The binder covered a mostly helical surface on a PBS lyase HEAT domain repeat-containing protein from Methanomicrobiales, where leucine, alanine and tryptophan side chains lay among polar and charged ones. The binder was a nanobody, and residues are numbered sequentially along each chain shown.

Target sequence: MATLDDIDTLRDDRDIDGLIRALDDTDEHVRAQAALSLGTIADPKAREPLDRMRNEDPSPSAREAAGTAYKWLVGRLQEVEVSRRPGTPPNR

Starting nanobody: QLQLQESGPGLVKPSETLSLTCTVSGGAILSLLDRWSWIRQPPGKGLEWIGHIYAAGVAFYNPSLKNRVTISVDTSKNQFSLKLSSVTAADTAVYYCARPGSSPTDFASRGQGTLVTVSS

Predicted structure:
Amino acid sequence: MATLDDIDTLRDDRDIDGLIRALDDTDEHVRAQAALSLGTIADPKAREPLDRMRNEDPSPSAREAAGTAYKWLVGRLQEVEVSRRPGTPPNR
Amino acid sequence: QLQLQESGPGLVKPSETLSLTCTVSGGAILSLLDRWSWIRQPPGKGLEWIGHIYAAGVAFYNPSLKNRVTISVDTSKNQFSLKLSSVTAADTAVYYCARPGSSPTDFASRGQGTLVTVSS
């Protein structure tokens, strides 16, 4: 069982696999903190786990956290993809 | 240094809603991972976590209070708030707002507390 402080340490260390494992913690607070941490890091590895969590987590608040994190991550990934396309004009 | 200050009525009638505001100064409610928290201490008892909210508006509540509690955040005012409905004498307590610190010695992340008495 992880604590919220454990999750904050995993985030500071950018331990993506550790954070993804914490999405399966029994404590909804731990799951939510892990989801938000993954969203701020925006590593592509977290996309599918966050997508599953935002749809399937038994906790409404944890689903909301995962949904928020998912949107941050997808938005970040789309920014990177657009920046790398030759000739793509800036989006303002 | 980050400072938190509770404000609101010190006396609330039974069955009414307790409403408190925490004003944050010396820092902003911006970090997406901070847990802006409400805690209380009834007379003669230990601290009880009420709930917390992230800047993005995601909130969690103590299951024993879940149906009566709402926490909200207004980042433009650098404030977050507590509403606790249907109060009884058991809700009389000193209420604190807090941001959990990054270390065990960071006590500056909690307000001084405000006593709310539920009484006719």

All structures were predicted, and the binding outcomes were computed from them rather than measured. Each design was made from and compared with the working design, the best so far, which was initially the starting nanobody.

## Design 1: F60E

With F60E, the complex was predicted to be much less stable. The CDR2 phenylalanine had rested against target E28, H29, A32 and S61, whereas the variant could not be placed reliably. Glutamate probably failed to replace the ring's packing and may have been repelled by target E28.

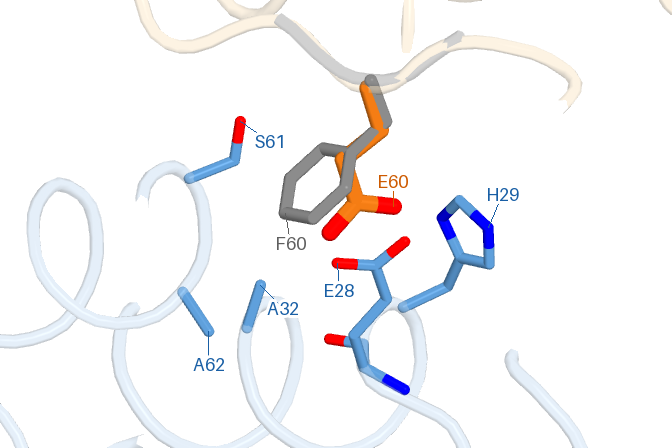
F60E laid onto the earlier pose, with the old side chain gray, the new one orange, and target E28, H29, A32, S61 and A62 blue. Only one of the repeated predictions is pictured each time, with dashes for its possible hydrogen bonds; the text follows the consensus of the predictions, so the two can differ.

## Design 2: F60H

Introducing F60H gave much looser predicted binding. No dependable pose emerged, although histidine retained a ring. The patch around target H29 and A32 apparently preferred the larger, less polar phenylalanine.

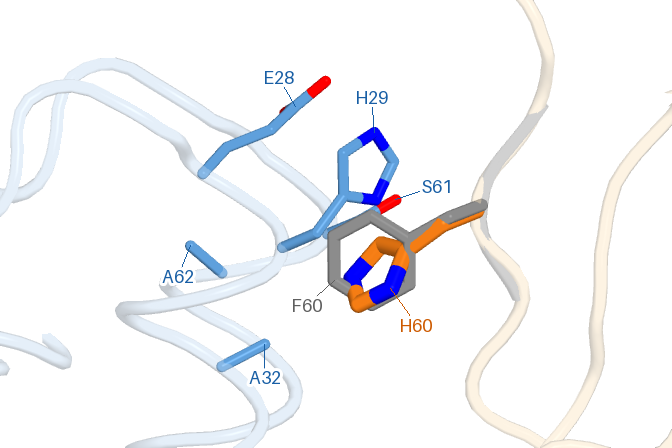
F60H laid onto the earlier pose beside target E28, H29, A32 and S61.

## Design 3: Y54P

Y54P yielded a binder expected to grip the target far less firmly. The CDR2 tyrosine had hydrogen-bonded to target Q33 and lain against both Q33 and L36, but the variant's placement was uncertain. Proline lacked the ring and hydroxyl of tyrosine and may also have strained the backbone.

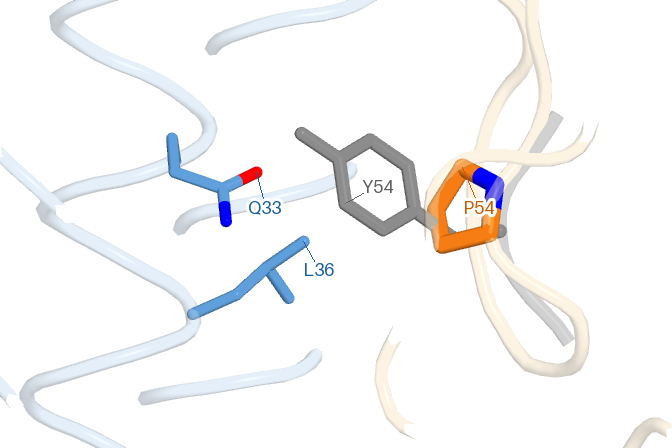
Y54P overlaid on the earlier pose with target Q33 and L36.

## Design 4: A59L

A59L appeared to leave modelled affinity lower. Both residues made the same backbone hydrogen bond from CDR2 to target S61, and leucine added no contact. Binder R35 lost its hydrogen bond to target Q33, a possible indirect cost.

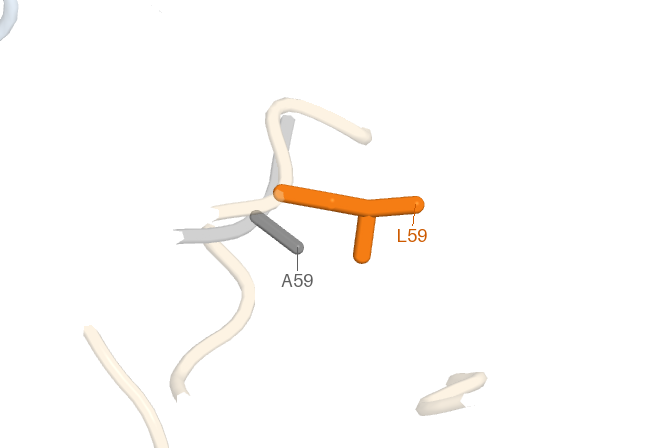
A59L, with no target residue near enough to be drawn.

## Design 5: Y54T

Adding Y54T was predicted to make binding much weaker. The variant had no reliable pose. Threonine offered a hydroxyl but was probably too short to reproduce the tyrosine's contacts with target Q33 and L36.

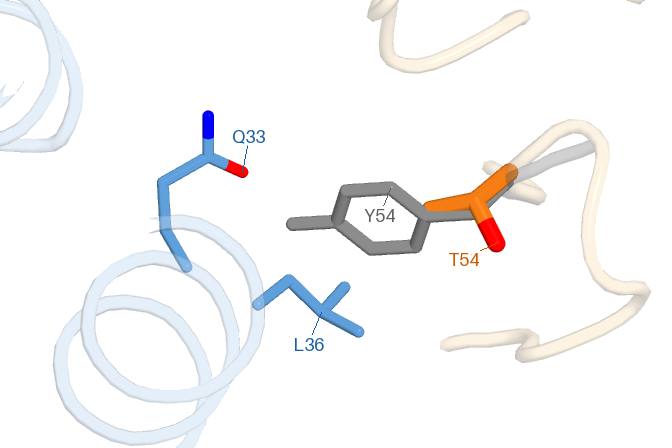
Y54T overlaid on the earlier pose with target Q33 and L36.

## Design 6: V58I

After V58I, computed affinity was higher. Valine at this CDR2 position had contacted target E64 and A65, and isoleucine kept both while reaching S61 and T68. Its extra carbon plausibly filled spare room while preserving the branch next to the backbone. This became the working design.

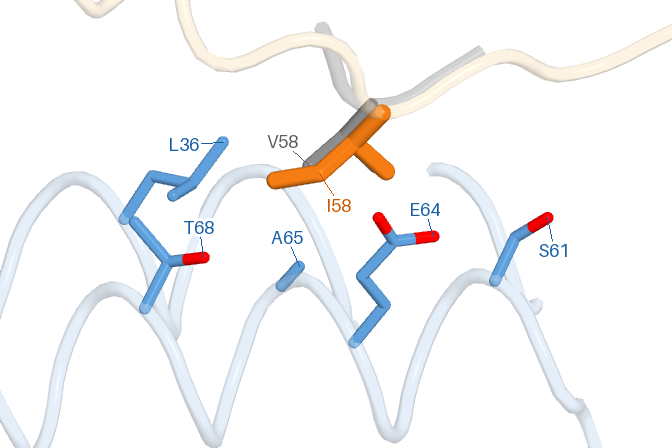
V58I among target L36, S61, E64, A65 and T68.

## Design 7: A56F

Once the binder acquired A56F, the modelled complex was less stable. The CDR2 alanine had only grazed target T68 and W72, while phenylalanine pressed against both and against L36. However, binder L32 lost contact with target T40, and binder I58 with target T68, suggesting that the ring displaced its neighbours.

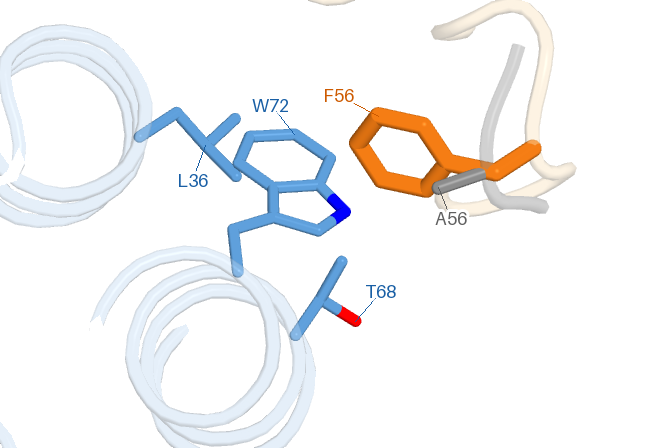
A56F beside target L36, T68 and W72.

## Design 8: L32P

Introducing L32P produced tighter predicted binding. Proline met target T40 and W72 as leucine had, and binder I58 lost contact with target T68, so the contacts did not explain the gain. Proline may have stiffened its loop, CDR1, in a suitable shape. L32P joined V58I in the working design.

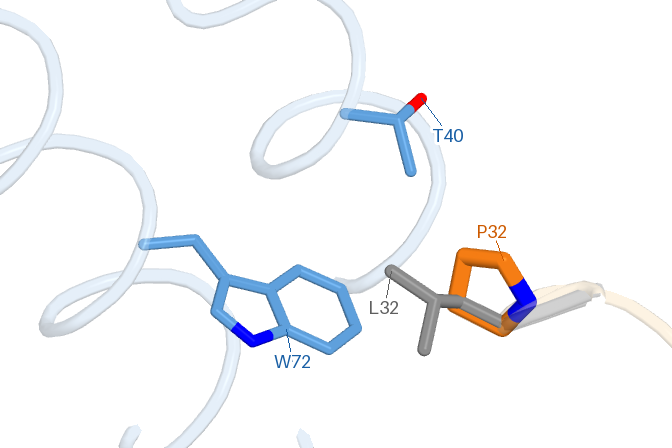
L32P beside target T40 and W72.

## Design 9: A28S and L30D

Together, A28S and L30D yielded a binder predicted to hold the target more firmly. Neither CDR1 position touched the target consistently, before or after. Binder I58 regained target T68, while binder R35 lost its salt bridge to target D8. The benefit of these more polar residues was presumably indirect and could not be assigned to either alone. Both were carried forward.

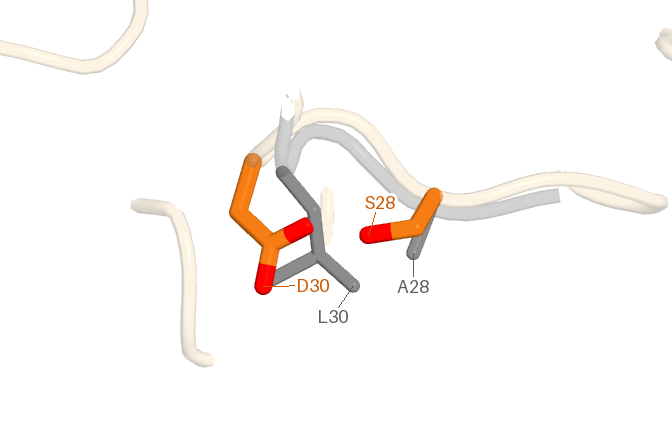
A28S and L30D, with no target residue near enough to be drawn.

## Design 10: A56Y

A56Y seemed to leave computed affinity far lower. Where alanine had brushed target T68 and W72, tyrosine settled against W72 alone, and binder I58 lost contact with target S61. As with phenylalanine, a large ring probably disturbed the surrounding fit.

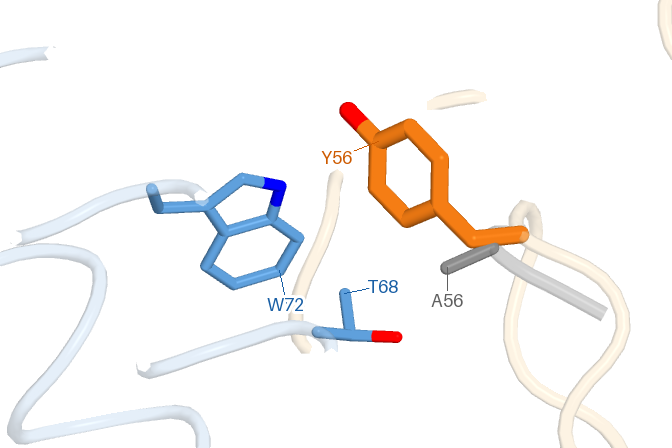
A56Y beside target T68 and W72.

## Design 11: A56F

Adding A56F to the updated working design was expected to make binding much weaker. The ring again replaced alanine's marginal contacts with packing against target L36, T68 and W72, but binder P32 lost target T40. In both backgrounds, the added contacts appeared to come at the expense of binder position 32.

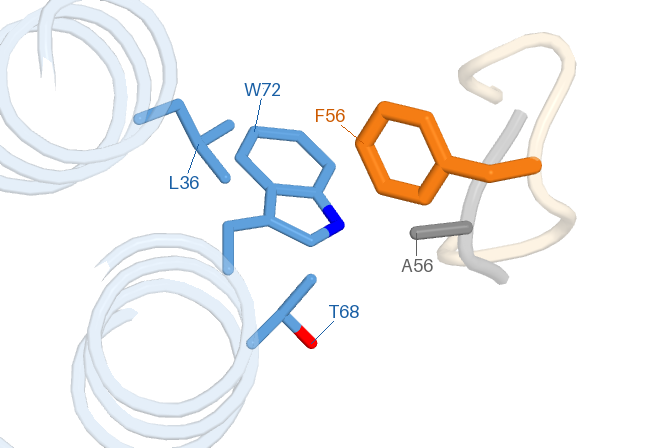
A56F with target L36, T68 and W72.

## Design 12: Y54D

After Y54D, predicted affinity was far lower. The hydrogen bond to target Q33 and contact with L36 gave way to an uncertain pose. Aspartate could accept hydrogen bonds but, like proline and threonine, lacked the reach and aromatic surface that this site seemed to need.

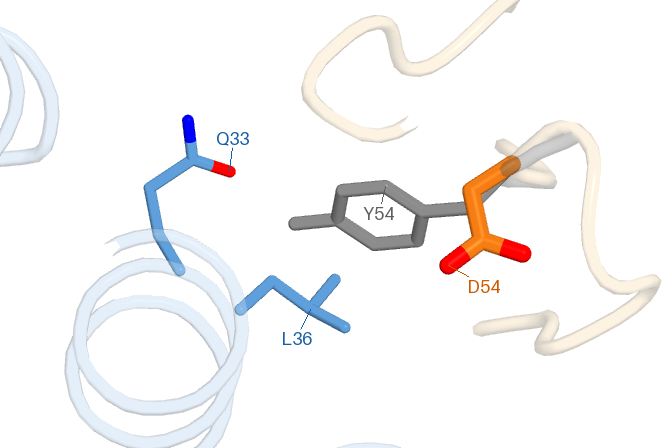
Y54D laid onto the earlier pose beside target Q33 and L36.

## Design 13: L33F

With L33F, the complex was computed to be less stable. The CDR1 leucine had nestled among target R11, L36, S37 and T40. Phenylalanine lost L36, kept the others and gained a backbone hydrogen bond to target Q33. The flat ring probably fitted this helical surface less well than the branched leucine.

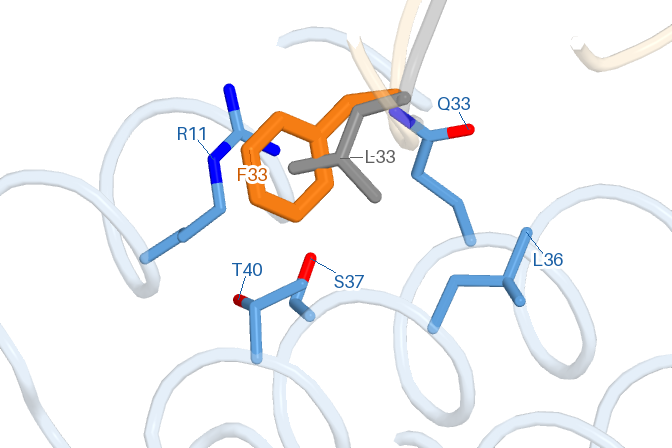
L33F among target R11, Q33, L36, S37 and T40.

## Design 14: I58L

Introducing I58L led to much looser modelled binding. Isoleucine had spanned target L36, S61, E64, A65 and T68, whereas leucine retained only E64 and A65. Binder A59 also lost its backbone hydrogen bond to target S61, although binder R35 recovered its salt bridge to target D8. Because the two side chains are isomers, the loss pointed to the position of the branch.

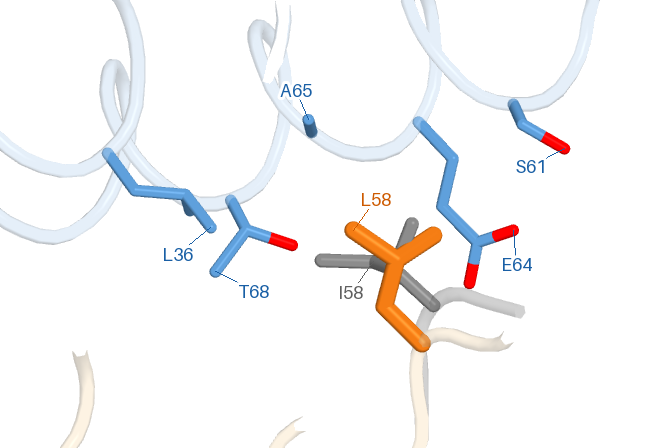
I58L among target L36, S61, E64, A65 and T68.

## Design 15: I58H

I58H gave a binder predicted to grip far less firmly than the working design. Histidine kept target E64 and A65 and hydrogen-bonded to T68, but lost L36 and S61. Elsewhere, binder P32 lost target T40, while binder R35 regained its salt bridge to target D8 and binder Y54 leaned against target Q33. These gains apparently could not replace isoleucine's nonpolar fit.

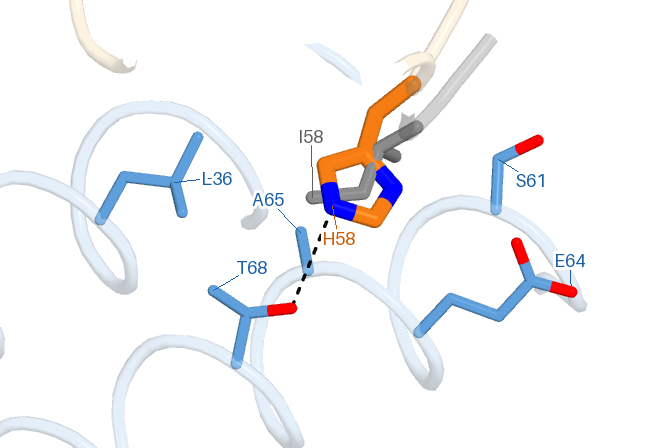
I58H among target L36, S61, E64, A65 and T68.

## Design 16: G57L

G57L appeared to leave predicted affinity much lower. Like the CDR2 glycine, leucine only skimmed target E64. Binder A56 gained firmer contact with target W72, but binder P32 and I58 lost target T40 and T68, respectively. Glycine may have permitted a loop shape that leucine could not adopt.

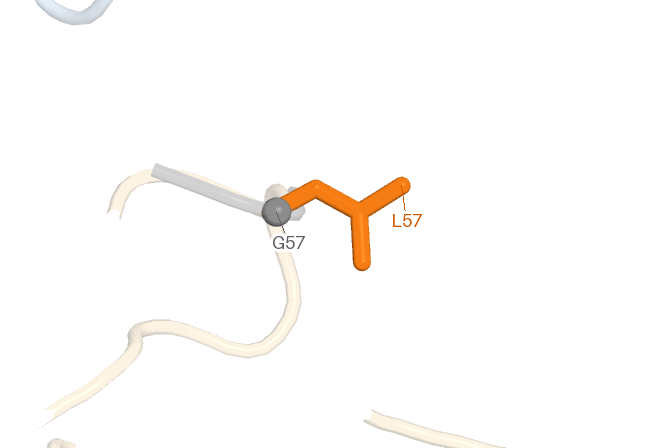
G57L, with no target residue near enough to be drawn.

## Design 17: P32Y and I58T

Adding P32Y and I58T together was predicted to make binding much weaker. Tyrosine kept proline's contacts with target T40 and W72, but threonine retained only target S61, and the pose shifted. A smaller, polar residue at binder position 58 was a plausible cause, although neither substitution was tested alone.

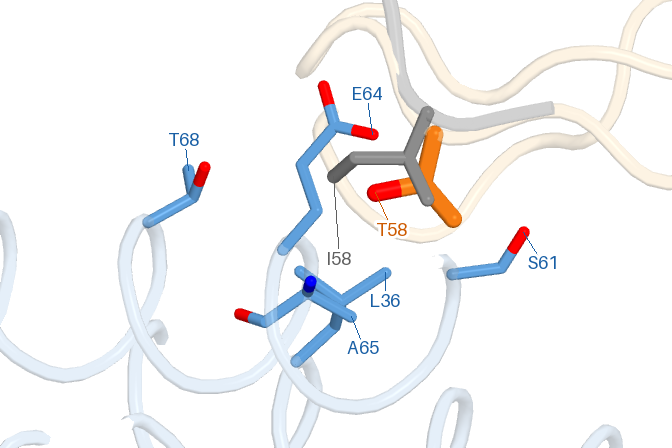
I58T among target L36, S61, E64, A65 and T68.

## The final design

Design 9 was the best overall, carrying A28S, L30D, L32P and V58I. Its predicted binding was far better than that of the starting nanobody, and its interface was modelled with confidence.

Final nanobody: QLQLQESGPGLVKPSETLSLTCTVSGGSIDSPLDRWSWIRQPPGKGLEWIGHIYAAGIAFYNPSLKNRVTISVDTSKNQFSLKLSSVTAADTAVYYCARPGSSPTDFASRGQGTLVTVSS

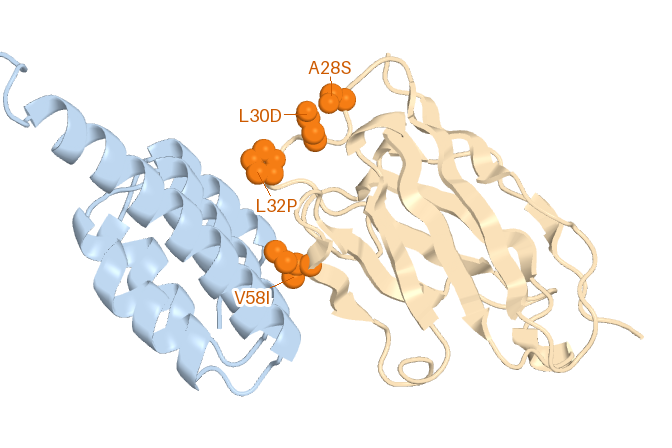
The final complex, with the target pale blue, the binder pale orange and the side chains that differ from the start as orange spheres.

## What the predictions favored

In CDR2, the predictions favored phenylalanine at binder position 60 against target H29 and A32, tyrosine at 54 to reach target Q33 and L36, and isoleucine at 58 to fit between target L36, S61, E64, A65 and T68. In CDR1, they favored proline at 32 against target T40 and W72, leucine at 33 against target R11, L36, S37 and T40, and the polar pair S28 and D30 outside the contact surface.

The final interface also included hydrogen bonds from binder R35 to target Q33 and from the binder A59 backbone to target S61. Binder R35, W49 and S102 touched target L4, H29 and D5, respectively, but were never varied. The salt bridge to target D8 appeared dispensable.

The predictions argued against polar or charged replacements at binder position 60, short side chains at 54, leucine or histidine at 58, and extra bulk at 33, 56, 57 or 59. Overall, they favored side chains that fitted this helical surface closely without unsettling neighbouring contacts.